How does a binder grip a surface that is mostly greasy, with only scattered charges to guide it? That is the problem at this site on a PIN domain-containing protein from Rhodobacterales. A helical stretch offers V14, I18, small glycine and alanine residues and the acidic E17, with hydrophobic I127 and F129 nearby.

The binder is a nanobody, and both chains are numbered sequentially rather than by an antibody scheme. Every structure and outcome here is computed, and none is measured.

Target: MKAVLDACVLYPTVLREILQGAAAAGLYDPVFSERILREWVLATAKLGADAPATAVGEAATLRAAFPRALTRERPEIEARLLLPDPNDVHVLATAIASGADAIVTFNAQDFPGHVLAAEGIARKPEILFRPPDEGL

Starting nanobody, our first lead: QVQLQESGGGLVQAGGSLRLSCAASGSDFTILAMGWYRQAPGKQRELVAHSIINMRNIYADSVKGRFTISRDNAKNTVYLQMNSLKPEDTAVYYCNAFVLIPRVGFFEYWGQGTQVTVSS

In silico complex, binder last:
């Protein structure tokens, strides 16, 4: 299975390391772009002034571990796509360009199933992780 | 479907030890990670320890050197050995697991929690 990693699943350290460990075990093939990594790094700014510098190092580690996962940004694919949030278009374009089977994200609403079907994606990569519905 | 069952919680005196267990059950899944979070009254749930496939174990700074996480892959079970317990370790401890269900995807599961109370 080839899967694009959205920035929101790279942001939490535990989840990122799970996704790295699974890829290192050969259980799936990760895909990301420089823009995905940049969005992750920038999102850490709300944790404190030094957090983005730490995330830059963590992104460098991720690139070094999975050099074939890095996929070129495709503005020509982005230009023909329409999503509810135009800031998510580059993630879908990365999935199309790489022939990914799925997008790993917390938010199915960012990637509506009818939009993915219109783009001819063979799988519905809307959510691979679901928040647990835990009643305590 | 995967279910998590915790055991091993209870009341213990400060300086004592407890061992928590969490068993994952179900059909046709691969465990990617298993670990423990805790939540004390009036506080947010926080990471305690996580055992991740092909990665080093992760520990919260507050438990390093005192707590040890381990896995028995044959039993799909994770253990938390808690030594040198302090009253500050009092919380509900929740098992957490990330699994791969082949051809379906990646999923996160939580246990119901087990109370750990450390008296001074």
């Amino acid at each position: 299975m080839k899967a694009v990693l959205d920035a929101c699943v790279l942001y939490p350290t535990v989840l990122r390391e799970i996704l790295q460990g699974a890829a290192a075990a050969g259980l799936y093939d990760p895909v990301f772009s420089e823009r995905i990594l940049r969005e992750w790094v920038l999102a850490t700014a709300k944790l404190g002034a030094d957090a983005p510098a730490t995330a830059v190092g963590e992104a460098a580690t991720l690139r070094a571990a999975f050099p074939r996962a890095l996929t070129r940004e495709r503005p020509e694919i982005e230009a023909r796509l329409l999503l509810p949030d135009p800031n998510d278009v580059h993630v879908l374009a990365t999935a199309i360009a790489s022939g990914a089977d799925a997008i790993v994200t917390f938010n199915a609403q960012d990637f509506p199933g009818h939009v993915l079907a219109a783009e001819g994606i063979a799988r519905k990569p809307e959510i691979l992780f679901r928040p647990p519905d835990e009643g305590l | 479907q995967v279910q998590l069952q915790e055991s091993g919680g209870g009341l213990v005196q400060a300086g004592g030890s407890l061992r928590l267990s969490c068993a994952a059950s179900g059909s046709d899944f691969t465990i990617l990670a298993m670990g423990w979070y805790r939540q004390a009254p009036g506080k947010q749930r926080e990471l305690v320890a996580h055992s991740i496939i092909n990665m080093r174990n992760i520990y919260a700074d507050s438990v390093k050197g005192r707590f040890t996480i381990s896995r028995d892959n044959a039993k799909n079970t994770v253990y938390l050995q808690m030594n040198s317990l302090k009253p500050e370790d009092t919380a509900v401890y929740y098992c957490n697991a990330f699994v791969l269900i082949p051809r379906v995807g990646f999923f996160e599961y939580w246990g119901q929690g087990t109370q750990v109370t450390v008296s001074s």

Problem: F106, in the binder's CDR3 loop, rests against target M1, L128 and F129 and shares a backbone hydrogen bond with L128. Does F106Y improve or spoil predicted binding?

Solution: It spoils it badly, and no reliable bound structure emerges. Tyrosine adds only a hydroxyl, which suggests these surroundings lack room or a polar partner for it.

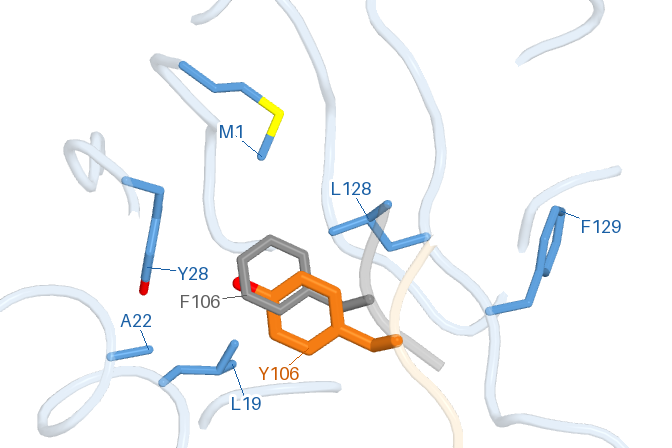
F106Y among target M1, L128 and F129, with the old side chain gray, the new one orange and target residues blue. Here and below, any dashes link polar atoms that lie close in one sampled model; the text counts only contacts that most of the models share.

Problem: Binder T30 (CDR1) grazes target L27, I53 (CDR2) lies on G21 and A25, and F106 has its original contacts. Is the T30P, I53P, F106V variant a predicted gain or loss?

Solution: A heavy loss, with no dependable placement on the target. Prolines may distort the loops, and valine cannot fill an aromatic ring's space, but the blame cannot be divided.

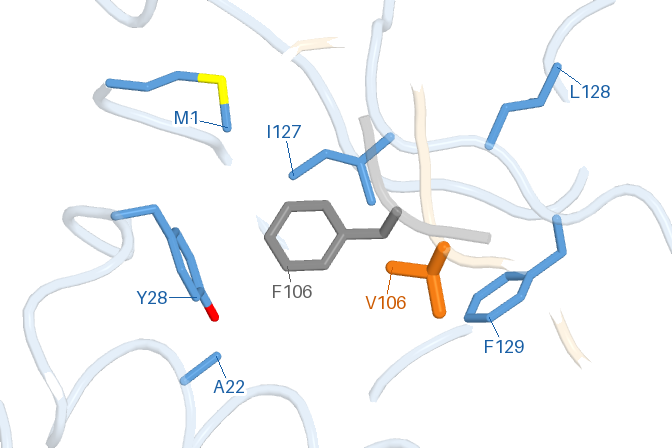
F106V with target M1, L128 and F129.

Problem: Binder I52, in CDR2, leans on target E17 and I18. Is I52L modelled as a stronger or weaker binder than the current lead?

Solution: Weaker. Leucine keeps both partners and binder L100 settles onto target L27, but binder I53 loses target A25, and N54 loses G21 and A25. The different branching probably nudges CDR2 off the helix.

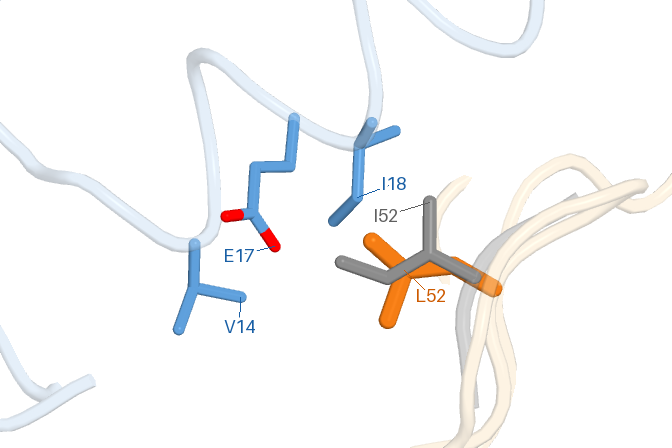
I52L beside target V14, E17 and I18.

Problem: Binder T30 and L100 (CDR3) only brush target L27, while R103 has no lasting contact. Would T30Y, L100F and R103L together change predicted binding?

Solution: Yes, it weakens. F100 reaches target M1 and L27, but Y30 and L103 find no stable partner, and binder I53 and N54 leave target A25. The added bulk may come at the expense of CDR2's fit.

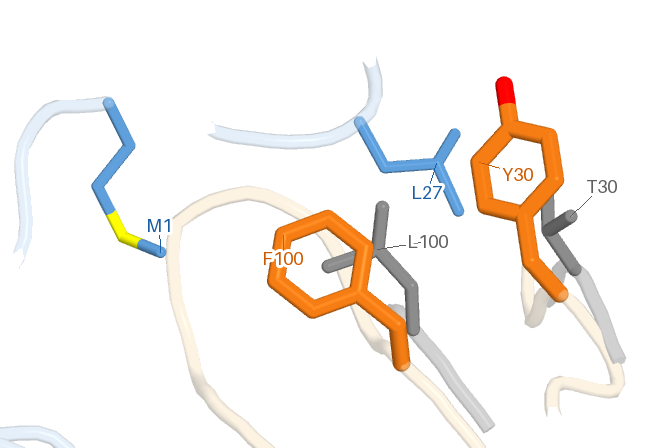
L100F and T30Y with target M1 and L27.

Problem: Binder I58 (CDR2) skims target V14 and E17, G105 skims L128, and F106 sits against M1, L128 and F129. True or false: I58W, G105S and F106L together raise predicted affinity.

Solution: False; it falls. The binder shifts, forming hydrogen bonds from S105 to target R130 and from N54 to the G21 backbone, while binder V104 meets target M1. However, W58 holds nothing, and L106 keeps the backbone bond without the ring's packing. The new bonds apparently cannot cover the losses.

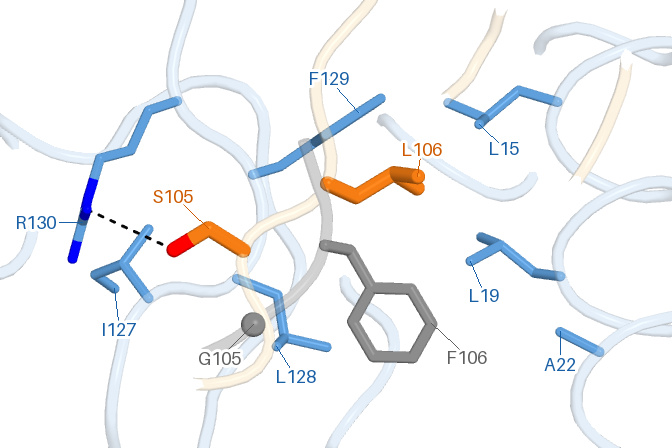
F106L and G105S near target L128, F129 and R130.

Problem: Binder Y109, at the end of CDR3, has no persistent contact with the target. Any predicted penalty from Y109M?

Solution: None, and no bonus either. Methionine also stays clear of the target, which likely explains the indifference. The lead keeps its tyrosine.

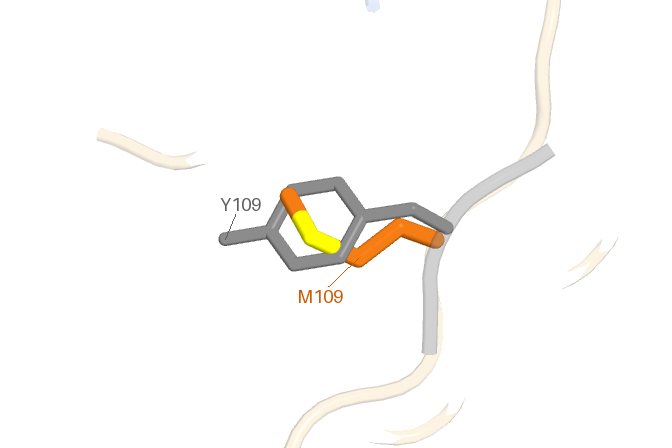
Y109M, with no target residue close enough to draw.

Problem: F106H puts a different ring where the binder's phenylalanine meets target M1, L128 and F129. Does that help or harm predicted binding?

Solution: It harms it severely, leaving no trustworthy complex. Histidine is smaller and more polar. Taken with tyrosine, this suggests that being aromatic is not enough and the ring must be nonpolar.

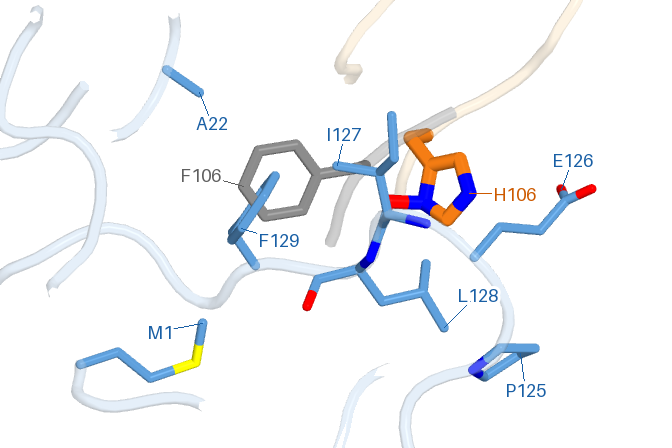
F106H near target M1, I127, L128 and F129.

Problem: Binder M55, in CDR2, lies across target E17, Q20 and G21. Is M55R a gain or a loss in the model?

Solution: A gain, and this variant becomes the current lead. Arginine preserves those contacts and adds a salt bridge to E17, although binder N54 slips off target A25. Its long stem plausibly substitutes for methionine while its tip pairs with the acid.

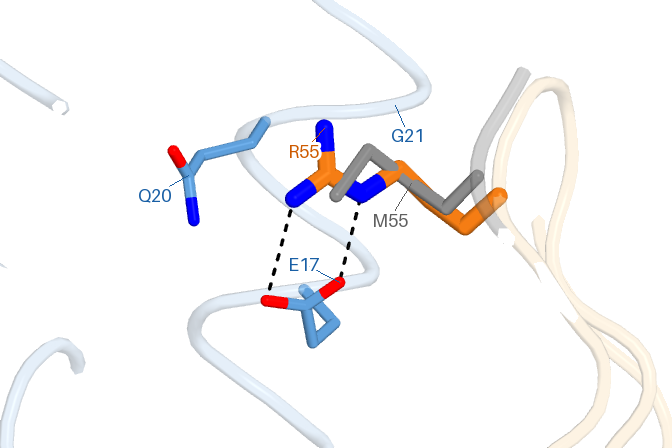
M55R with target E17, Q20 and G21.

Problem: In the current lead, binder E108 (CDR3) touches target F129. Is E108Y expected to bind more strongly or more weakly?

Solution: Neither, so the lead stands. Tyrosine spreads over target I127, L128 and F129, and binder T30 gains target L27, but binder F106 loses F129. One contact may simply be traded for another.

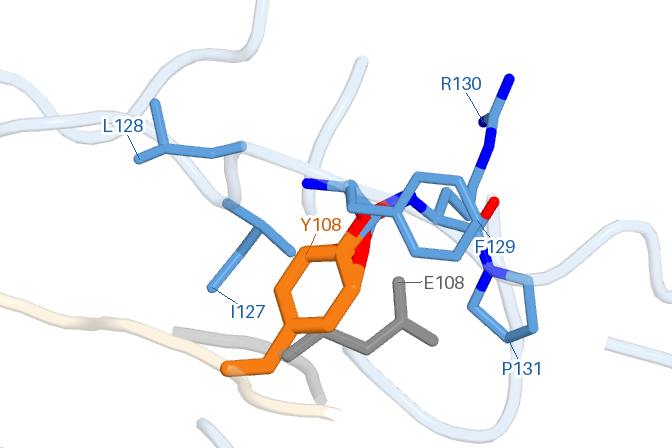
E108Y alongside target I127, L128 and F129.

Problem: Binder L32, in CDR1, nestles against target I18 and A22. Would L32Y make any difference to predicted binding?

Solution: Yes, it becomes far weaker, with no convincing bound arrangement. A rigid, hydroxyl-tipped ring is probably too much for a snug spot against the helix.

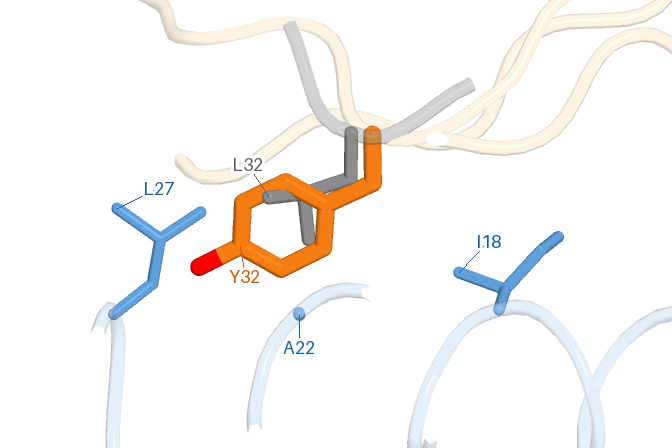
L32Y by target I18, A22 and L27.

Problem: Binder N54, in CDR2, now touches just target G21. True or false: N54L boosts computed affinity.

Solution: True, and the mutation joins the lead. Leucine covers target A24 and A25, whose methyl groups likely suit a hydrocarbon side chain better than a polar amide.

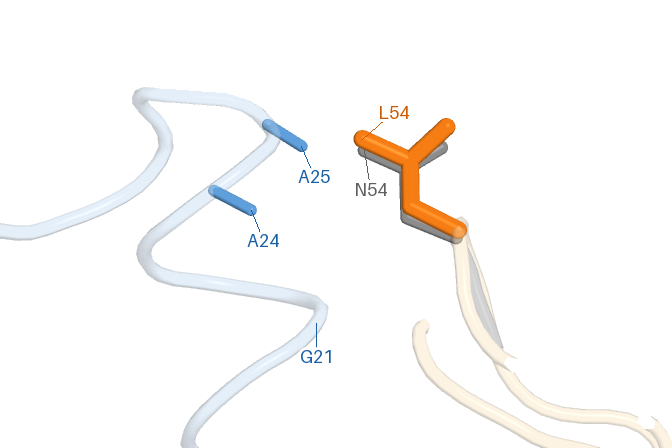
N54L with target G21, A24 and A25.

Problem: Binder R56 (CDR2) and F107 (CDR3) make no steady contact, and G105 just reaches target L128. Any predicted penalty from combining R56K, G105L and F107A?

Solution: None; it is a bonus, and all three are carried forward. K56 stays unengaged, L105 grazes target E126, and A107 grazes F129. Such faint contacts do not explain the gain, and no single mutation can claim it.

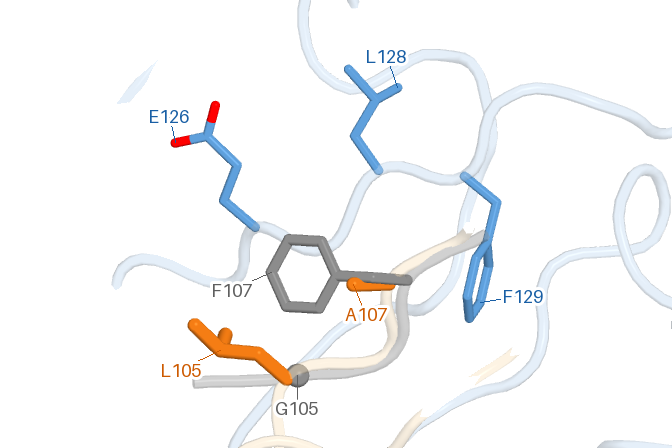
G105L and F107A near target E126, L128 and F129.

Problem: Binder L32 contacts target I18 and A22, L54 covers A24 and A25, and L100 now rests on L27. Do L32M, L54S and L100N together improve or spoil modelled binding?

Solution: They spoil it. M32 keeps the same partners, but S54 retreats to target G21 and N100 lets go of L27. Lost hydrophobic cover is a plausible cause, though the mutations are not separated here.

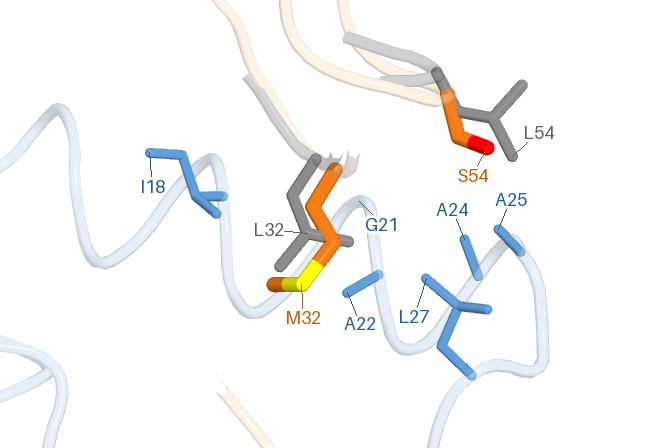
L32M and L54S with target I18, G21, A22, A24 and A25.

Problem: Binder E108 by now only skims target R130 and P131. Is E108Q a predicted gain or loss?

Solution: A wash, so glutamate stays. Glutamine lightly touches target L128, R130, P131 and P132. With tyrosine also neutral, this position seems to depend little on charge or size.

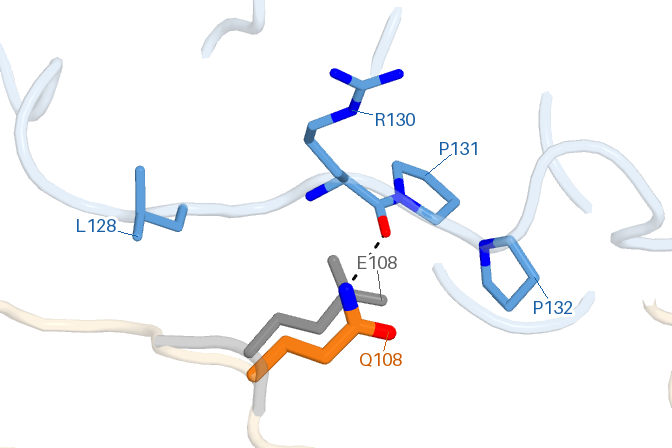
E108Q near target L128, R130, P131 and P132.

Problem: Binder F98, in CDR3, spans target L15, I18 and F129. Is F98L a stronger or weaker binder in the model?

Solution: Weaker. Leucine holds I18 and F129 but misses L15, so the larger ring seems necessary to bridge the whole patch.

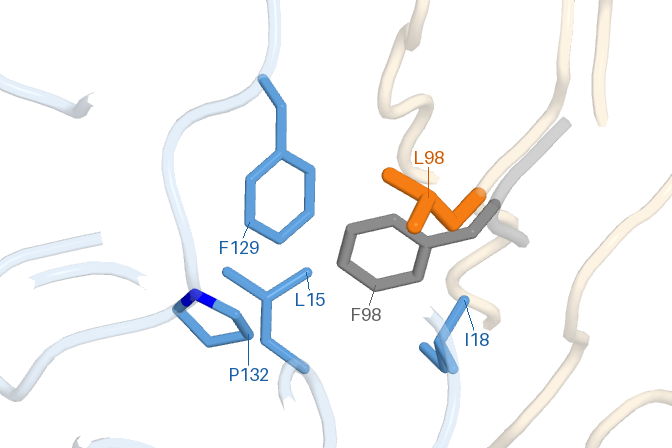
F98L with target L15, I18 and F129.

The best design carries N54L, M55R, R56K, G105L and F107A. It is predicted to bind far better than the starting nanobody, with a confidently modelled interface.

Final sequence: QVQLQESGGGLVQAGGSLRLSCAASGSDFTILAMGWYRQAPGKQRELVAHSIILRKNIYADSVKGRFTISRDNAKNTVYLQMNSLKPEDTAVYYCNAFVLIPRVLFAEYWGQGTQVTVSS

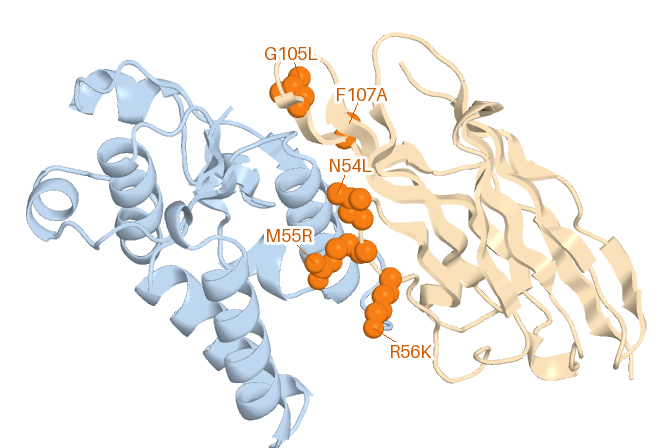
The final complex, with the target pale blue, the binder pale orange and side chains that differ from the start as orange spheres.

For this target, the predictions favor closely fitted hydrophobic side chains plus a well-placed positive charge. In CDR3, keep phenylalanine at 98 to span target L15, I18 and F129, and at 106, which ends up among target L19, Y28, V104, I127 and F129. Along the target helix, they favor binder L32 on I18 and A22, I52 on E17 and I18, L54 on A24 and A25, and R55 paired with E17. Binder I53 on target G21 and A25, and L100 on L27, complete this cover, though neither is mutated alone.

Binder positions 108 and 109 look tolerant but bring no predicted reward. Avoid polar rings at 106, tyrosine at 32, a smaller residue at 98, and changes that pry CDR2 from the helix, even one as mild as I52L.